# Shaping a nanobody against a PPOX class F420-dependent oxidoreductase

The binder covers a mixed surface on its target, a PPOX class F420-dependent oxidoreductase: a basic stretch where a loop enters a helix, a hydrophobic patch at the end of a strand, and a loop bearing aromatic and acidic side chains. All structures and binding outcomes here are computed predictions, with no experimental measurement behind them.

Target sequence: MSAQLSDRAKALIDGKSFAVVSTIQPDGSPQSSVVWVKRDGEDILFSTVEGRRKHLNMVKDPRITLLVNPADSPYEYLEARGTVTLTREGGRELIDELAAKYRGVDTYTWDGPDDVRVVVRLTPSKVVGGI

Starting nanobody (VHH): QVQLVETGGGLVQPGGSLRLSCAASGFTIDYYFIGWARQVPGKGLEWVSRINASGTIYYQDSVKGRFTISRDNAKSTVYLQMNSLKPEDTAVYYCAKDDDTDGPEHYLWGQGTQVTVSS

Structure prediction before any mutation:
């Protein structure tokens, strides 16, 4: 059963908020990184590349947390907890959409020559924080 | 402080060999994509080889079978063994680390080392 996102949570995700994703390493310690996000209904999407640390972590253990906060009100944050699915299909399209959203460009051009883009889909099971 | 320092460049005759080293400090090298790009005179920068955290390796087609990337995690060092060198391999070779983010300029670069293949 997925958790619903409030209207304010949806606004934060739909805006140019930067998010911190935390993944679980093989030794159980957290690994955090900054991602661009977009929303698909009640799901939260972000992009990664096969072989990045967060990708290897999520393949092995799909539990993540995602923290999004407004730049002007950092304590009014959204924390979404849940598990992710990982798919290659749509990976190029997603990173290009995110680049358009955050940078105003049609195509993301900073990938390496053999990079494989992956769609990470979080279906929140819990939403926590001041939203 | 995060740093990449390349060594091992020089002048070599066609058909010769060089081994480049990239000494890394300030981060765990098997955590990231890391590898080599080169700036060929009069051309842009191009990727030569990369290795990711799981050990998956990329080589550009023009160097396959001649160049070998490896890393030594205990020494925090990435190597590029370059065999059967050709004049078109003449370039400044840069070690580069991918920062695991999607922001612009998400690569950290070393200072570069010159490789010149000439008789």
């Amino acid at each position: 059963m997925s958790a619903q996102l409030s209207d304010r949570a949806k606004a934060l995700i739909d805006g140019k908020s930067f998010a911190v994703v935390s993944t679980i390493q093989p030794d159980g310690s957290p690994q955090s990184s900054v991602v661009w996000v977009k929303r698909d209904g009640e799901d939260i999407l972000f992009s990664t590349v096969e072989g990045r640390r967060k990708h290897l972590n999520m393949v092995k253990d799909p539990r993540i947390t995602l923290l999004v906060n407004p730049a002007d009100s950092p304590y009014e944050y959204l924390e979404a907890r849940g598990t992710v699915t990982l798919t290659r299909e749509g990976g190029r399209e997603l990173i290009d959409e995110l680049a358009a959203k955050y940078r105003g460009v049609d195509t993301y051009t900073w990938d390496g020559p053999d990079d494989v883009r992956v769609v990470v889909r979080l279906t929140p099971s819990k939403v926590v924080g001041g939203i | 402080q995060v740093q990449l320092v390349e060594t091992g460049g020089g002048l070599v005759q066609p058909g010769g060999s060089l081994r480049l080293s990239c000494a890394a400090s300030g981060f765990t090298i098997d955590y990231y994509f890391i590898g080599w790009a080169r700036q060929v005179p009069g051309k842009g920068l191009e990727w030569v080889s990369r290795i990711n955290a799981s050990g998956t390796i990329y080589y550009q087609d023009s160097v396959k079978g001649r160049f070998t990337i490896s890393r030594d995690n205990a020494k925090s060092t990435v190597y590029l063994q370059m065999n059967s060198l050709k004049p078109e391999d003449t370039a400044v070779y840069y070690c580069a680390k991918d920062d695991d983010t999607d922001g612009p300029e998400h690569y950290l670069w070393g200072q570069g080392t010159q490789v010149t293949v000439s008789s």

Numbering is sequential along each chain and follows no antibody scheme. Initially, binder F33 rests on target G51 and R52, binder W47 and Y58 meet target P113, and CDR3 reaches from the basic stretch to target W36, Y108 and W110. Each mutant is built on, and compared with, the best design so far, called the baseline.

## 1. Position 53

When A to P at position 53 is introduced into the baseline, predicted binding improves. This CDR2 alanine only grazes target G51, R53 and L56, whereas proline settles against target G51. The ring may fit well against a residue with no side chain while also stiffening its own loop. The mutation is kept.

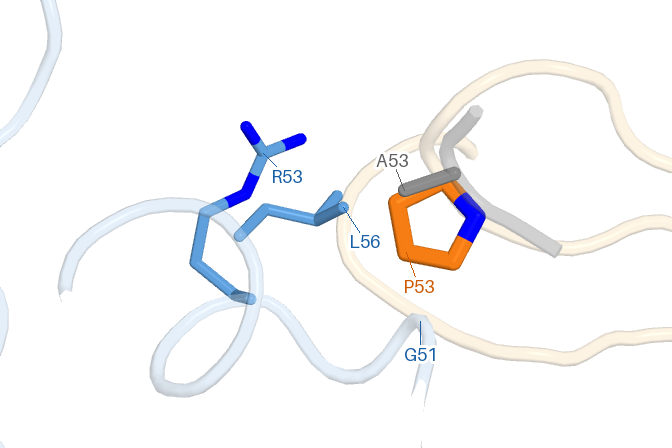
A to P at position 53 near target G51, R53 and L56, with the old side chain gray, the new one orange and target residues blue. These views use one predicted model apiece and draw its polar contacts as dashes; the text goes by what most predictions agree on, which may be fewer bonds.

## 2. Positions 33, 102 and 107

The combination of F to K at position 33, D to F at position 102 and Y to V at position 107 is predicted to be highly unfavorable. No reliable pose emerges, so the new contacts are unknown. Binder F33 lies against target R52 and binder D102 forms a salt bridge with it, so adding a positive charge while removing a negative one plausibly causes repulsion. The baseline stands.

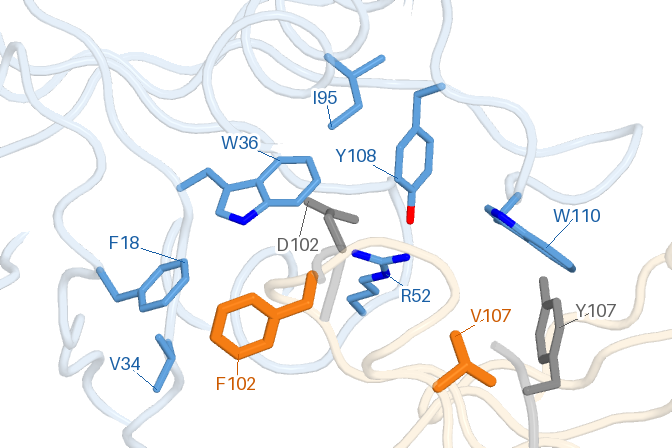
D to F at position 102 and Y to V at position 107 near target W36, R52, Y108 and W110.

## 3. Position 31

Bearing Y to D at position 31, the binder is expected to bind more strongly. The CDR1 tyrosine merely brushes target Q25 and R53, while aspartate forms a salt bridge with that arginine. Complementary charge appears to serve better here than a loosely placed ring. This mutant becomes the baseline.

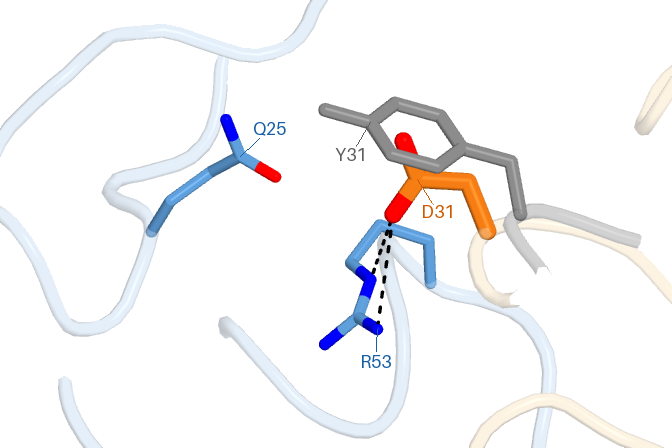
Y to D at position 31 near target Q25 and R53.

## 4. Positions 53, 103 and 106

Modelling P to S at position 53, G to P at position 103 and H to S at position 106 gives severely impaired binding. Binder S53 makes a backbone hydrogen bond with target G51, and binder S106 loses the histidine's contacts with target Y108 and W110. Binder P103 lies against target W36, I95 and Y108, while binder D102 leaves that tryptophan. Proline may be reshaping CDR3, although its effect is not isolated. None of the mutations is kept.

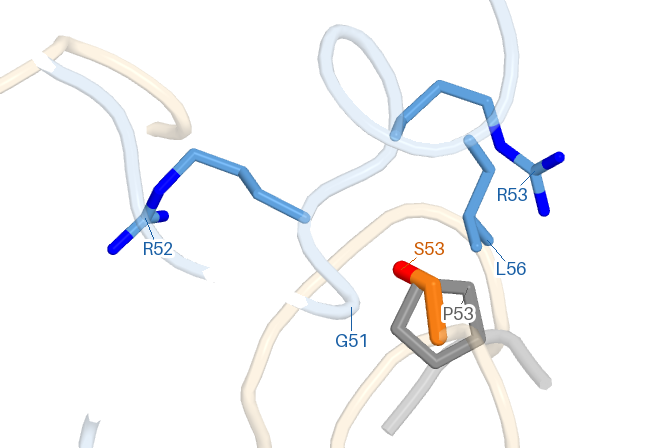
P to S at position 53 near target G51, R52, R53 and L56.

## 5. Positions 33, 102 and 104

Together, F to D at position 33, D to Y at position 102 and P to D at position 104 render the binder far less potent in predicted binding. The complex cannot be placed with confidence. Acids replace side chains that rested on target G51, R52 and R103, and tyrosine may be too bulky beside target W36. The baseline is retained.

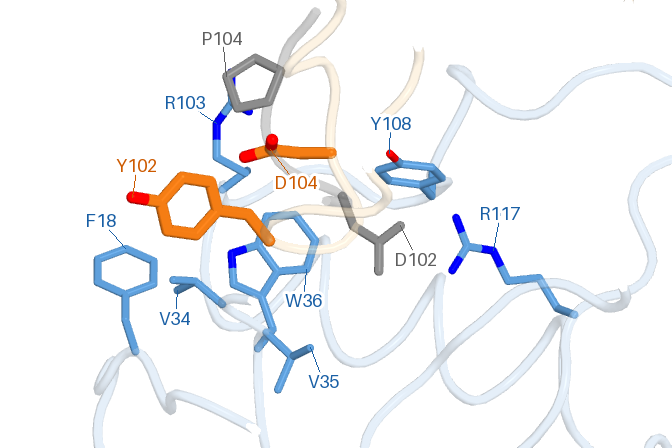
D to Y at position 102 and P to D at position 104 near target W36, R103, Y108 and R117.

## 6. Positions 52, 54 and 104

When N to T at position 52, S to W at position 54 and P to D at position 104 enter the baseline, predicted binding is greatly weakened. Binder D104 gains a salt bridge with target R103, but binder D102 loses its packing against target W36 and I95. In CDR2, T52 makes no lasting contact, and W54 takes the place of binder P53 on target G51. The new contacts seem to displace better ones, and the mutant is discarded.

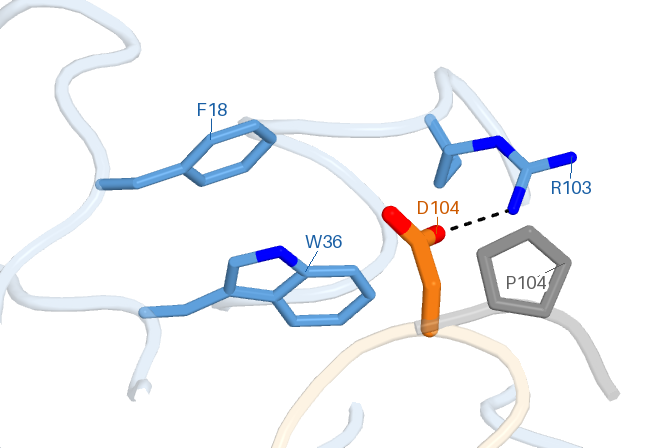
P to D at position 104 near target F18, W36 and R103.

## 7. Positions 33, 58 and 100

The set of F to H at position 33, Y to M at position 58 and D to Y at position 100 is computed to be strongly unfavorable. The original residues touch target G51, R52, K54, P113 and D114, and the mutant has no dependable pose. Disturbing both the basic stretch and the acidic loop may remove too much support. The baseline stays.

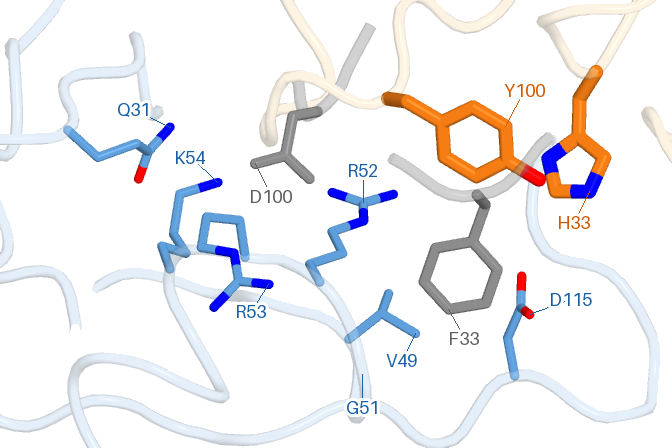
D to Y at position 100 and F to H at position 33 near target G51, R52 and K54.

## 8. Positions 50, 58 and 104

Carrying R to F at position 50, Y to N at position 58 and P to W at position 104, the binder is predicted to bind much less strongly. Phenylalanine cannot replace the arginine's salt bridges with target D114 and D115. Asparagine keeps contact with target D114 but not P113, and tryptophan only skims target R103 and W110. A looser hold on the acidic loop probably contributes, and the mutations are dropped.

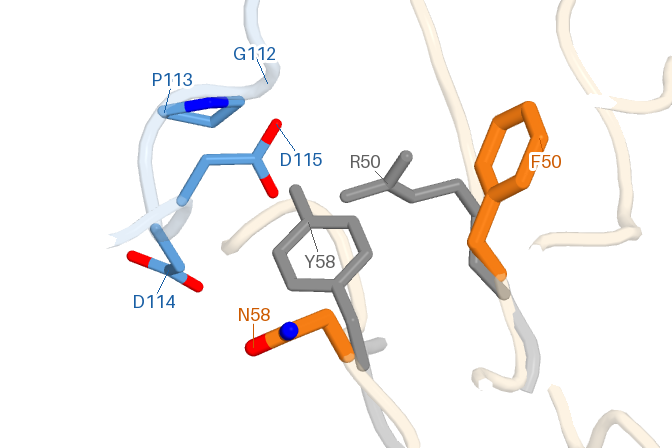
R to F at position 50 and Y to N at position 58 near target P113, D114 and D115.

## 9. Positions 102, 105 and 106

For D to P at position 102, E to N at position 105 and H to A at position 106, the model predicts improved binding. Proline gives up salt bridges with target R52 and R117 and sits against target V35 and W36. Alanine loses the histidine's hydrogen bond to target Y108, which now bonds to the backbone of binder G103. Position 105 has no stable contact in either form. A compact nonpolar ring may suit this hydrophobic patch, but the changes arrive together. All three are carried forward.

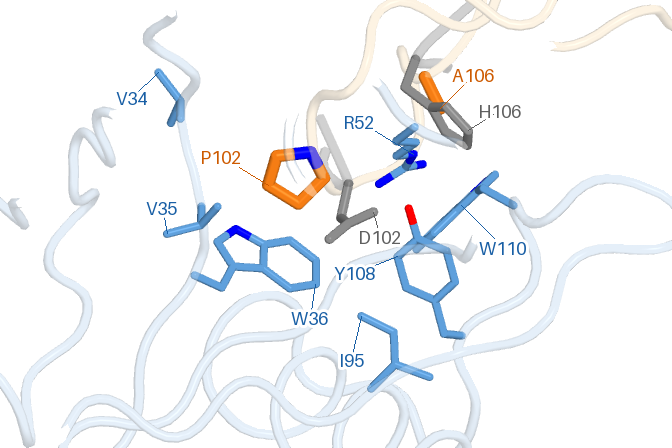
D to P at position 102 and H to A at position 106 near target V35, W36, Y108 and W110.

## 10. Position 31

D to Y at position 31 makes the binder less potent in modelled binding. The restored tyrosine packs against and hydrogen-bonds to target Q25, but the salt bridge with target R53 disappears. This mirrors mutant 3 and again suggests that the charge pair is worth more. Aspartate stays.

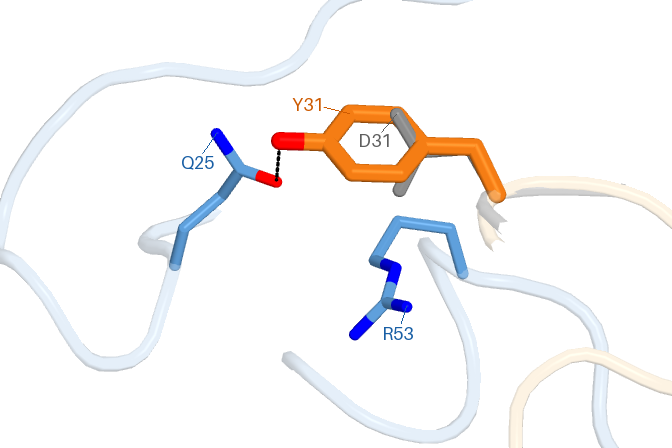
D to Y at position 31 near target Q25 and R53.

## 11. Position 56

When T to V at position 56 is introduced, predicted binding is essentially unchanged. Neither side chain at this CDR2 position holds a contact with the target, so exchanging a hydroxyl for a methyl presumably matters little. The baseline keeps threonine.

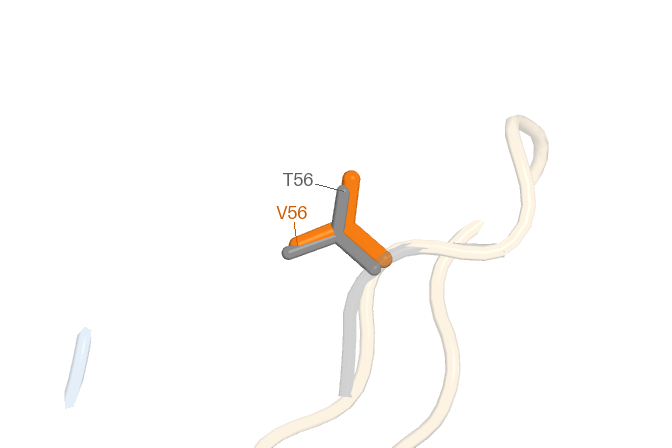
T to V at position 56, with no target residue near enough to be drawn.

## 12. Position 34

I to M at position 34 has no appreciable predicted effect. Although it adjoins binder F33 in CDR1, this position engages the target with neither side chain. Isoleucine is retained.

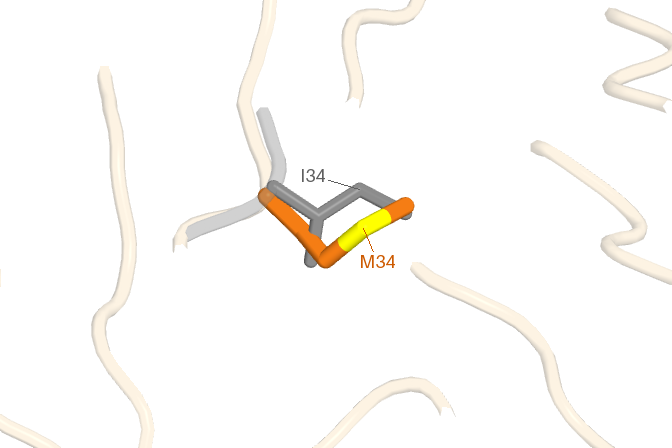
I to M at position 34, with no target residue close enough to appear.

## 13. Positions 54, 99 and 107

With S to A at position 54, D to N at position 99 and Y to F at position 107, the binder is expected to bind more strongly. Alanine rests on target L56, which serine only grazed. Phenylalanine exchanges a hydrogen bond to the backbone of target G112 for packing against target W110, and binder P53 now also reaches target R52. Position 99 has no persistent contact before or after. Better nonpolar fit is a plausible explanation, though no single mutation can be credited. All three join the baseline.

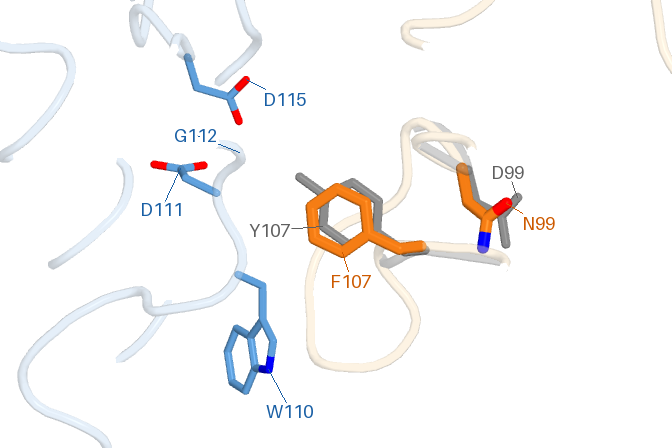
Y to F at position 107 and D to N at position 99 near target W110, D111, G112 and D115.

## 14. Positions 53, 102 and 103

The prediction for P to A at position 53, P to D at position 102 and G to A at position 103 is sharply impaired binding. Aspartate recovers its salt bridges with target R52 and R117. However, binder A53 trades packing for a backbone hydrogen bond with target G51, binder A103 lacks the bond to target Y108, and binder P104 leaves target W110. As in mutant 4, binder P53 and G103 are replaced together, so either or both may matter. The baseline holds.

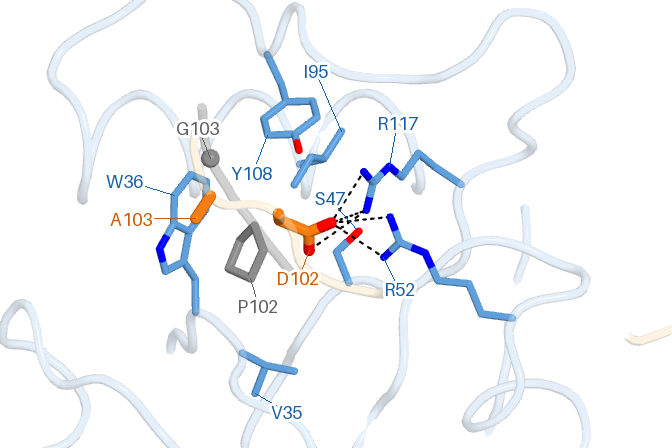
P to D at position 102 and G to A at position 103 near target W36, R52, Y108 and R117.

## 15. Positions 33, 98 and 101

F to M at position 33, D to N at position 98 and T to D at position 101 leave the binder less potent in computed binding. Methionine loses the ring's contacts with target V49, G51 and R52, and asparagine forfeits a salt bridge with target R52. Binder D101 meets target V34, and a repulsion between binder D98 and target D115 is removed, but these gains apparently do not compensate. The mutant is set aside.

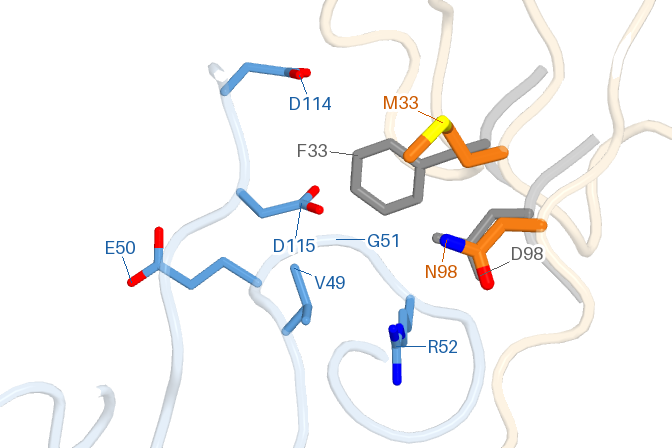
F to M at position 33 and D to N at position 98 near target V49, G51, R52 and D115.

## 16. Position 102

When P to D at position 102 is introduced alone, predicted binding weakens. Aspartate forms salt bridges with target R52 and R117 and a hydrogen bond to target Y108, yet contact with target V35 is lost, and binder P53 lifts off target G51 and R52. The contacts alone do not explain the result. Burying a charge may be costly, or proline may hold CDR3 in a more useful shape. Proline is kept.

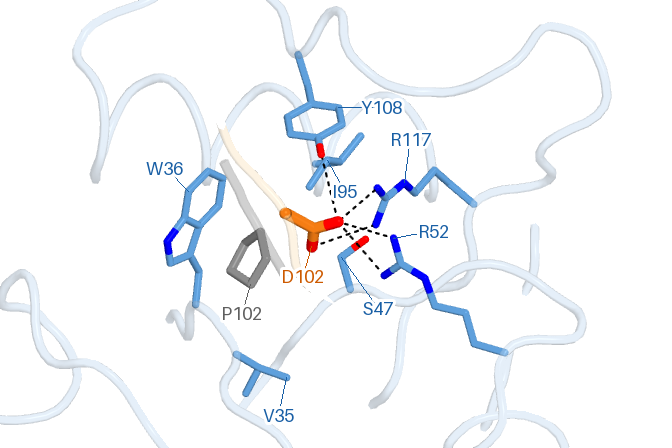
P to D at position 102 near target V35, W36, R52, Y108 and R117.

## What the predictions favor

The best design is mutant 13, whose predicted binding is far better than that of the starting nanobody and whose interface is modelled with confidence. Its new residues are D31, P53, A54, N99, P102, N105, A106 and F107.

Final sequence: QVQLVETGGGLVQPGGSLRLSCAASGFTIDDYFIGWARQVPGKGLEWVSRINPAGTIYYQDSVKGRFTISRDNAKSTVYLQMNSLKPEDTAVYYCAKDNDTPGPNAFLWGQGTQVTVSS

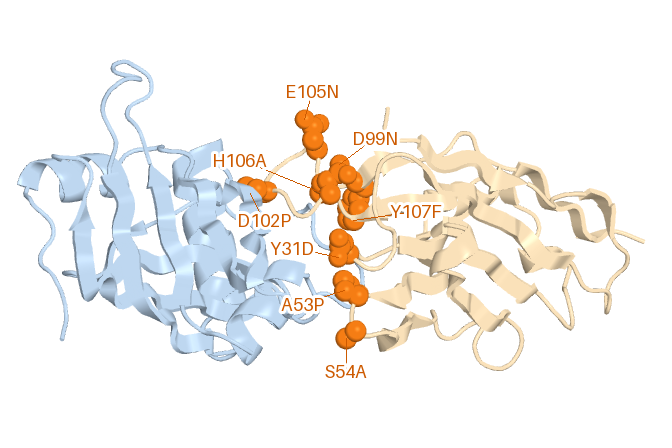
The final complex, with the target pale blue, the binder pale orange and side chains that differ from the start as orange spheres.

Single mutations give the clearest preferences. The predictions favor aspartate at binder position 31 facing target R53, proline at 53 against target G51, and proline at 102 on target V35 and W36.

Evidence from combined mutations is less direct. Along the basic stretch, it favors phenylalanine at binder position 33, acids at 98 and 100 paired with target R52, and a small nonpolar residue at 54 beside target L56. At the acidic loop, it favors arginine at 50 for target D114 and D115, and tyrosine at 58, which joins the unmutated binder W47 on target P113. In CDR3, glycine at 103, proline at 104 and phenylalanine at 107 engage target Y108, R103 and W110, respectively.

The predictions argue against replacing several of these residues at once, and bulky aromatics at binder positions 54, 100, 102 or 104 appear only in much poorer combinations. Conservative changes at 34 and 56 offer little. An added salt bridge is best judged together with the packing it displaces.